The binder covers a patch of β-strands and adjoining loops on a MoaD/ThiS family protein from Youngiibacter. Hydrophobic side chains share this surface with lysines, asparagines and a glycine-rich C-terminal tail.

Target: MRIEMKYIGVPLAGMTNARRTVTLPEGSTVDALIQSLIDDSPGTSRDNFRSVTCMVNKKNAGPNTMLHDGDEVFILGILGGG

Starting antibody Fv: VH: EVQLVESGGGLVKPGGSLKLSCAASGFTFSDYYMSWVRQTPEKRLEWVAMIEQGGDKKYYPDSVKGRFTISRDNAKNTLYLQMSSLRSEDTAMYYCARAEGQVFLAYWGQGTLVTVSA VL: DIQMTQSPASQSASLGESVTITCLASQTVYEILAWYQQKPGKSPQLLIYAADNLEDGVPSRFSGSGSGTKFSFKISSLQAEDFVSYYCQQLGSKPHTFGGGTKLEIK

Co-folded model of the target and the binder:
């Protein structure tokens, strides 16, 4: 499945503010998306994403939120815990 | 349909207390950060409080810290703002708002008026 | 605290014109900035989140841009219902501060 995503907020290594498409297996969650980003970005880890907030289709999302083909995901790195 | 309905506003003397309520419907209340925002008679908008989904983490600007307490009852789908030691500068329309991505206030109630006057 | 300086405070324009409203932050808020419309007697309505993203149902004549400390909000081809008030809000750092507002008036 194909996911449209954007990272917004405090700079993370390997992350750009440009919208991009990520391909994931069917049935993947937000957590799987985050792991795919870590895998594609040398020097990043789970700790870099510990304080990010996610929105799926303009609504709140957690790590267990299931994704579907064509979903829009915003990952927000907010200073001061939001 | 997402709905937020504030209540509990009124006229109060300086030093007094009020408790505001916000009844939420049309969404899973416990999934969202909630905020209070006020609008002064001069039309300035001021963020007043924010509470995380479970109610454990609460945030306030210095102007109200120690005087205002935000809380929520997820079983009743209700957000609260307990206000104490009220001052004339607390006079405002108080809005309840649902946050997306913890911060972006996509849904607002119609507000409840608080007037603090001697 | 991050100060948000919104300008102009008031702007006159005619139907069909375009207007631009600016918010300046005293420190970076990255792209974590929202724009609201407020009609008289109503609560604010979110138009744009994260600097340049239109909320669902918002007409495409509204747009936002900017990053860091300077943000712009533009209305193209002004319609009668657009002559109301507009606010920015930074959400990158607590407290989440608003701009002072812009009242848009028909010429």
């Amino acid at each position: 499945m194909r996911i449209e995503m954007k990272y917004i907020g405090v700079p993370l290594a390997g992350m750009t503010n440009a919208r991009r498409t990520v391909t994931l297996p069917e049935g993947s969650t937000v957590d799987a998306l985050i792991q795919s980003l870590i895998d594609d970005s040398p020097g990043t880890s789970r700790d870099n994403f510990r304080s990010v907030t996610c929105m799926v289709n303009k609504k709140n999302a957690g790590p267990n939120t299931m994704l579907h083909d064509g979903d829009e995901v915003f990952i927000l790195g907010i200073l001061g815990g939001g | 349909e997402v709905q937020l309905v504030e209540s509990g506003g009124g006229l109060v003397k300086p030093g007094g207390s009020l408790k505001l309520s916000c009844a939420a419907s049309g969404f899973t209340f416990s999934d969202y950060y909630m905020s209070w925002v006020r609008q002064t008679p001069e039309k300035r908008l001021e963020w007043v409080a924010m509470i995380e989904q479970g109610g454990d983490k609460k945030y306030y600007p210095d102007s109200v810290k120690g005087r205002f307490t935000i809380s929520r009852d997820n079983a009743k789908n209700t957000l609260y703002l307990q206000m104490s030691s009220l001052r004339s500068e607390d006079t405002a329309m108080y809005y309840c708002a649902r946050a997306e991505g913890q911060v972006f206030l996509a849904y607002w109630g119609q507000g409840t008026l608080v007037t603090v006057s001697a | 605290d991050i100060q948000m300086t919104q300008s102009p405070a008031s702007q006159s324009a005619s139907l069909g014109e375009s207007v631009t409203i600016t918010c300046l932050a005293s420190q970076t808020v990255y792209e974590i900035l929202a724009w609201y419309q407020q009609k008289p007697g109503k609560s604010p309505q979110l138009l744009i989140y994260a600097a340049d993203n239109l909320e669902d149902g918002v007409p495409s004549r509204f747009s936002g841009s900017g990053s860091g400390t300077k943000f712009s909000f533009k209305i193209s081809s002004l319609q009668a219902e657009d002559f109301v008030s507009y606010y920015c809000q930074q959400l990158g750092s607590k407290p989440h501060t608003f701009g002072g507002g812009t009242k848009l008036e028909i010429k």

H: and L: mark the binder's heavy and light chains, each numbered sequentially; unprefixed residues are the target's. Each mutant is built on and compared with the reference, the best design so far. All structures and effects on binding are computed estimates, not measurements.

## Mutant 1

Would H:Y32G + L:Y49V + L:D52N + L:K94G outcompete the reference? No, it would plausibly lose badly. In the reference, H:Y32 rests against N60, L:Y49 covers M55 and K58, and L:K94 hydrogen-bonds to the backbone of G80 and G82. The mutant has no reliable placement, perhaps because three contacting side chains shrink together.

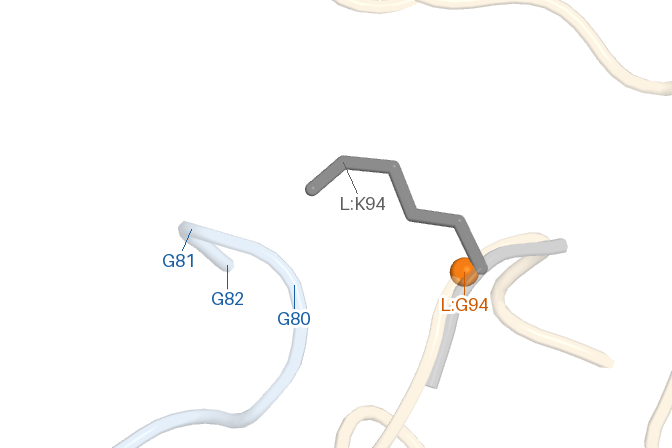
L:K94G near G80, G81 and G82, overlaid on the reference pose, with the old side chain gray, the new orange and target residues blue. Throughout, dashed lines are the polar contacts of just the one model drawn; the description keeps to bonds found in a majority of the models.

## Mutant 2

Would H:G101D + L:Y49R + L:L54F compromise the binder's hold? Yes, probably severely. The backbones of H:G101 and L:L54 originally hydrogen-bond to N60 and K58, respectively, but no convincing complex emerges now. Aspartate may crowd the interface, and arginine at L:49 could repel K58.

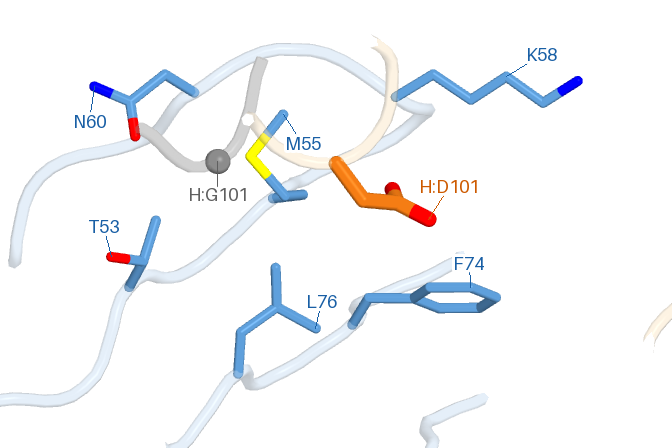
H:G101D with T53, M55, K58, N60, F74 and L76.

## Mutant 3

If we introduce H:Y32R + H:Y59S + L:E31F + L:D56R, does binding go down? Yes, predicted binding drops sharply. In the reference, L:E31 touches I8 and hydrogen-bonds to N17, while L:D56 forms a salt bridge with K58. The new contacts are uncertain, but phenylalanine cannot supply that hydrogen bond, and arginine reverses the charge facing K58.

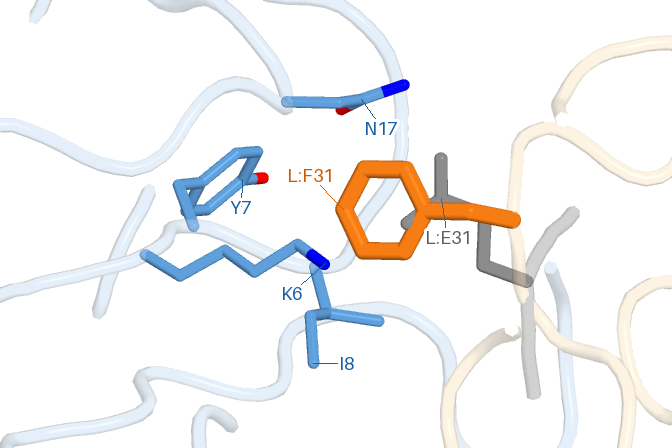
L:E31F with K6, Y7, I8 and N17.

## Mutant 4

What is the verdict on H:E52N + H:V103P + L:N53T + L:K94T? Strongly detrimental, by prediction. Beforehand, H:V103 meets I78, L:N53 hydrogen-bonds to R19 and touches F74, and L:K94 holds the tail. The mutant cannot be positioned with confidence; proline may distort CDR-H3, and the threonines may lack reach.

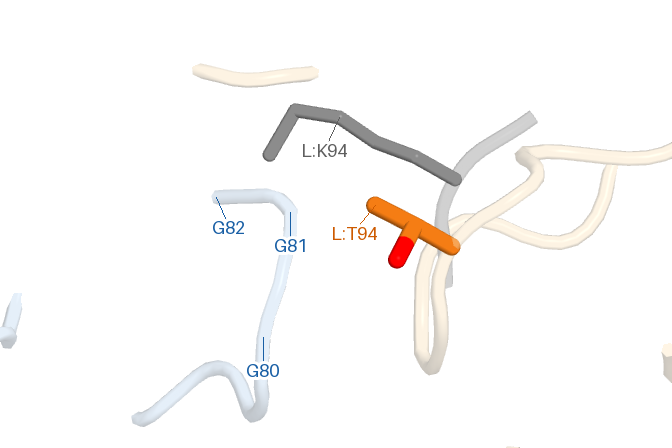
L:K94T with G80, G81 and G82.

## Mutant 5

Does H:D31S + L:E31I + L:D56Y affect binding? It seems to: modelled binding weakens. L:I31 touches I8 and N17 without the hydrogen bond, L:Y56 gives up the K58 salt bridge, and L:K94 loses its bond to G82. These polar losses apparently outweigh new heavy-chain contacts with L79 and S51.

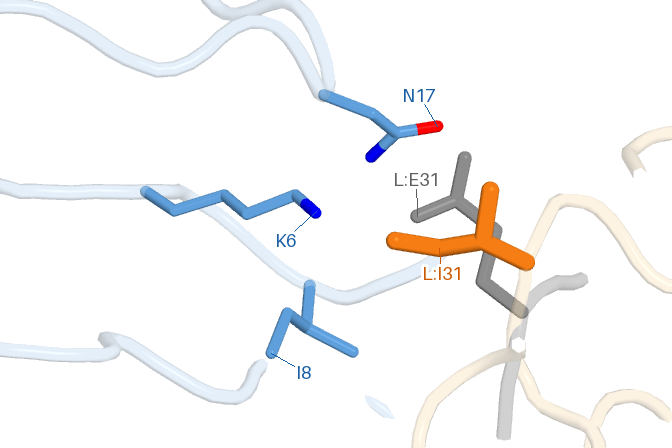
L:E31I with K6, I8 and N17.

## Mutant 6

What does L:Y30K do to affinity? Predicted affinity decreases. The tyrosine in CDR-L1 lies against G9, V10 and P11, whereas lysine leaves the binder's position unresolved. This nonpolar loop probably suits a broad ring better than a flexible, charged chain.

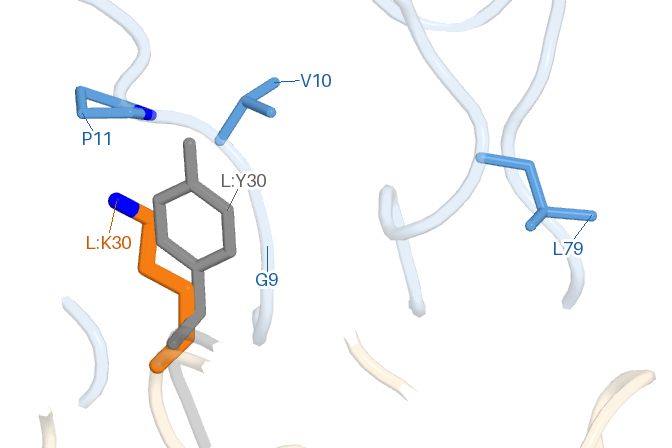
L:Y30K with G9, V10, P11 and L79.

## Mutant 7

Would H:Y32T + H:Y33L + L:Y30F + L:E31M outcompete the reference? No, it is expected to fall far behind. The swaps alter residues touching N60, I8 through P11, and N17, and no dependable arrangement results. Methionine is a poor substitute for glutamate as a hydrogen-bond partner, though no swap can be blamed individually.

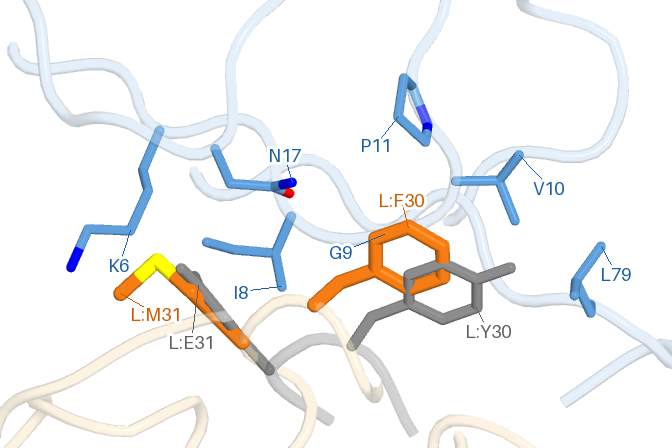
L:Y30F + L:E31M with I8, G9, V10, P11 and N17.

## Mutant 8

Would H:E52N + H:D56S + H:G101A + L:N53T loosen the binder's hold? Yes, it likely would. H:A101 keeps the backbone bond to N60 and adds contact with M55, but L:T53 loses the R19 hydrogen bond and F74 packing. The H:E100 bond to N60 and H:F104 contact with L76 also disappear, so the losses may outweigh the gains.

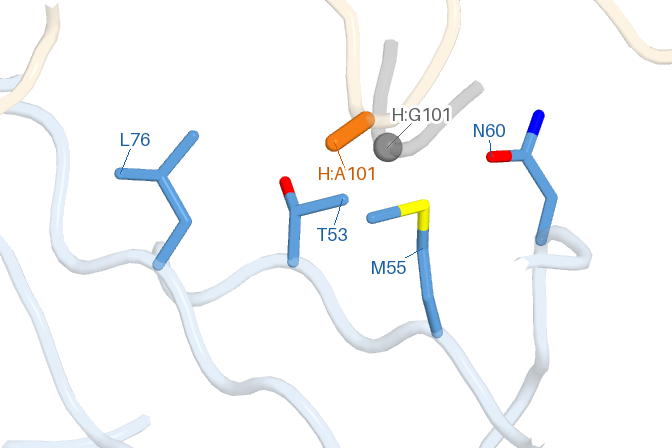
H:G101A with T53, M55, N60 and L76.

## Mutant 9

If we introduce L:G92F, does binding go down? No, it is predicted to rise. Glycine at this CDR-L3 position makes no lasting contact; phenylalanine nestles against V10, I78 and L79 and gains a backbone-to-backbone hydrogen bond with L79. Covering these hydrophobic residues plausibly more than repays L:K94's lost grip on G82. This mutant becomes the reference.

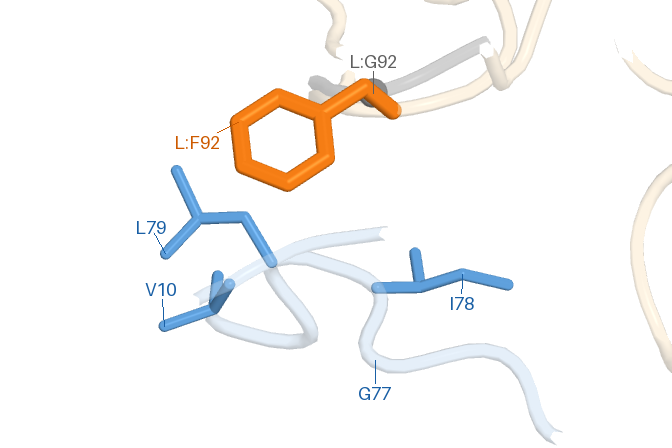
L:G92F with V10, G77, I78 and L79.

## Mutant 10

What is the verdict on H:Y107M? Neutral, by prediction. Tyrosine only grazes K59 and methionine has no consistent partner, suggesting that this end of CDR-H3 contributes little. The swap is not kept.

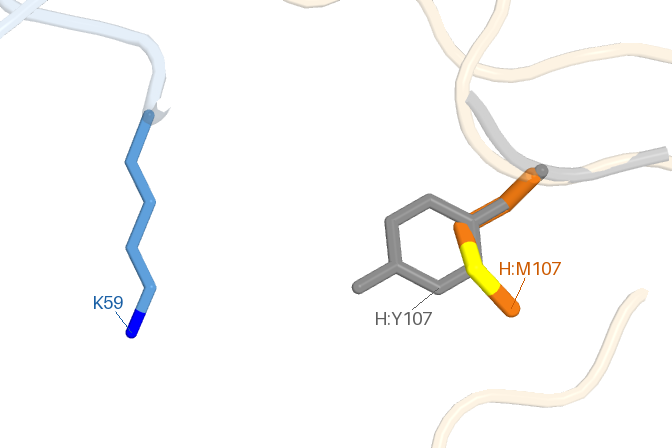
H:Y107M with K59.

## Mutant 11

Does H:Y32I + H:G101A + H:Q102S + H:A106S affect binding? It seems to: computed binding improves. H:A101 retains backbone bonds to T53 and N60 while adding packing against T53 and M55. H:S102 touches G82 where glutamine touched T53, H:I32 still meets N60, and H:S106 has no steady partner.

H:E100 also gains packing against M55, K59 and N60, so CDR-H3 may sit more snugly. No single swap can be credited, and all four enter the reference.

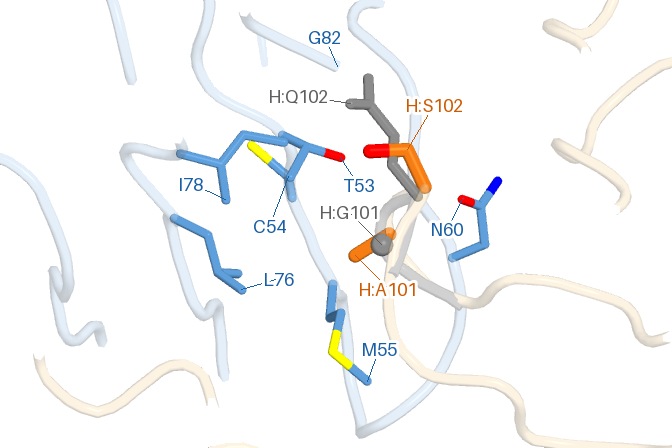
H:G101A + H:Q102S with T53, M55, N60, I78 and G82.

## Mutant 12

What does H:E100I do to affinity? Predicted affinity falls steeply. Glutamate touches M55, K59 and N60 and hydrogen-bonds to the N60 backbone; isoleucine keeps only M55. Its branched, nonpolar side chain cannot make that bond, and a new one from the H:A99 backbone to N60 apparently fails to compensate.

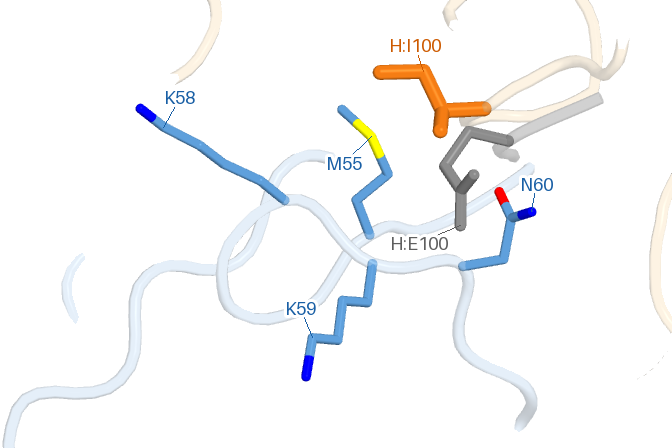
H:E100I with M55, K58, K59 and N60.

## Mutant 13

Would H:K57E + L:D52E + L:L91S outcompete the reference? Yes, plausibly it would. L:E52 forms a salt bridge with K6 where aspartate had no stable contact, probably because glutamate reaches one carbon farther. H:57 still lacks a partner, and L:91 still only brushes I78. The bridge is the likeliest explanation, though untested alone. All three swaps join the reference.

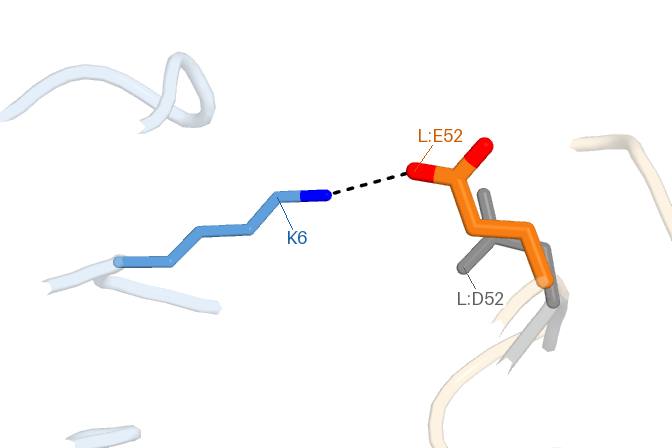
L:D52E with K6.

## Mutant 14

Would L:S91K compromise the binder's hold? Yes, a large loss is predicted. Both side chains merely skim I78, so direct contacts do not explain it. H:A101 loses packing against T53, as does L:D56 against K58, hinting that lysine disturbs the fit indirectly.

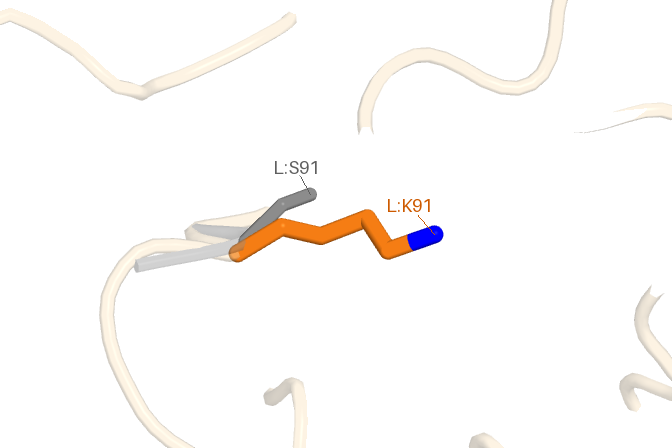
L:S91K, with no target residue near enough to draw.

## Mutant 15

If we introduce H:S102Y, does binding go down? Yes, it is expected to drop. Tyrosine trades serine's contact with G82 for I78, and L:K94 loses its hydrogen bond to the G81 backbone. The bulky ring may displace the target's tail.

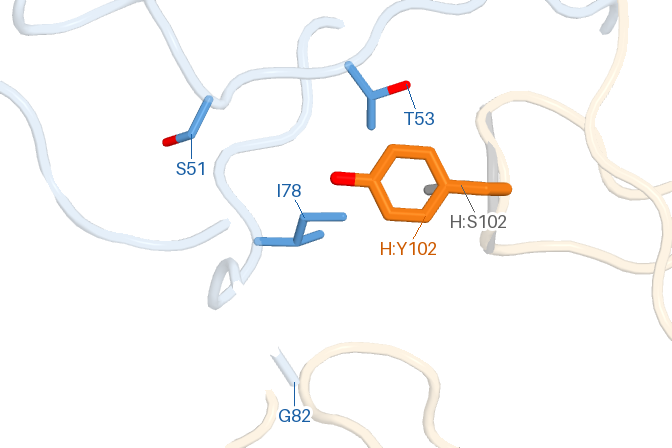
H:S102Y with S51, T53, I78 and G82.

## Mutant 16

What is the verdict on L:Y30F + L:Y49F + L:A50W? It is predicted to be highly detrimental. L:F30 preserves the contacts with G9, V10 and P11. L:W50 extends beyond alanine's partner, F74, to I8, M55 and L76, but L:F49 loses M55 and F74, and heavy-chain packing against G82, K59 and T53 is reduced. Tryptophan may wedge the surfaces apart, although its effect is not isolated.

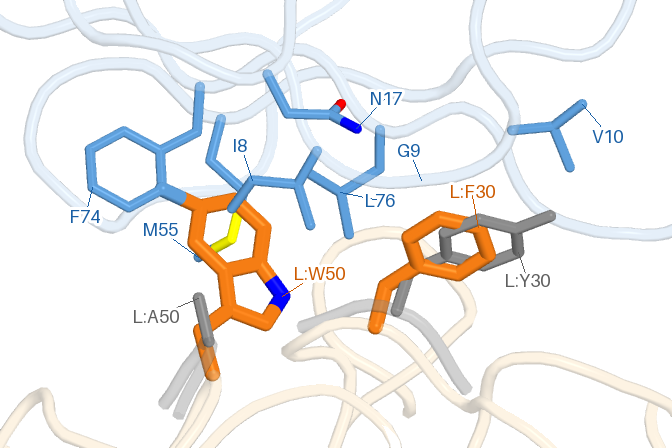
L:Y30F + L:A50W with I8, G9, V10, M55, F74 and L76.

## What the target favors

Mutant 13 is the best design, predicted to bind far better than the start. It carries H:Y32I + H:K57E + H:G101A + H:Q102S + H:A106S + L:D52E + L:L91S + L:G92F.

Final sequence: VH: EVQLVESGGGLVKPGGSLKLSCAASGFTFSDIYMSWVRQTPEKRLEWVAMIEQGGDEKYYPDSVKGRFTISRDNAKNTLYLQMSSLRSEDTAMYYCARAEASVFLSYWGQGTLVTVSA VL: DIQMTQSPASQSASLGESVTITCLASQTVYEILAWYQQKPGKSPQLLIYAAENLEDGVPSRFSGSGSGTKFSFKISSLQAEDFVSYYCQQSFSKPHTFGGGTKLEIK

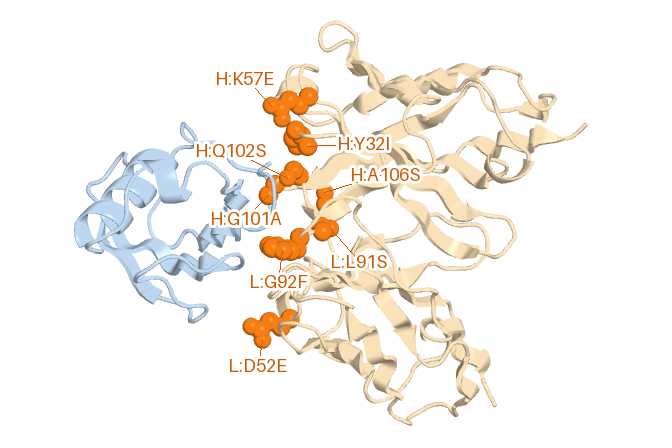
The final complex, with the target pale blue, the binder pale orange and side chains that differ from the start as orange spheres.

The predictions favor aromatic rings on the target's nonpolar loops: L:Y30 against G9, V10 and P11, and L:F92 against V10, I78 and L79. They also favor glutamate at H:100, beside K59 and the N60 backbone. Single swaps support all three choices.

With less direct evidence, they favor acidic side chains at L:52 and L:56 for K6 and K58, and hydrogen-bond partners at L:31, L:53 and L:94 for N17, R19 and the tail. A compact H:A101, together with H:V103, H:F104 and L:Y49, covers the hydrophobic middle of the site.

They disfavor lysine at L:30 or L:91, tyrosine at H:102 and possibly tryptophan at L:50. Extra bulk is predicted to help where it reaches exposed hydrophobic surface, but is best avoided where it unsettles the fit of CDR-H3.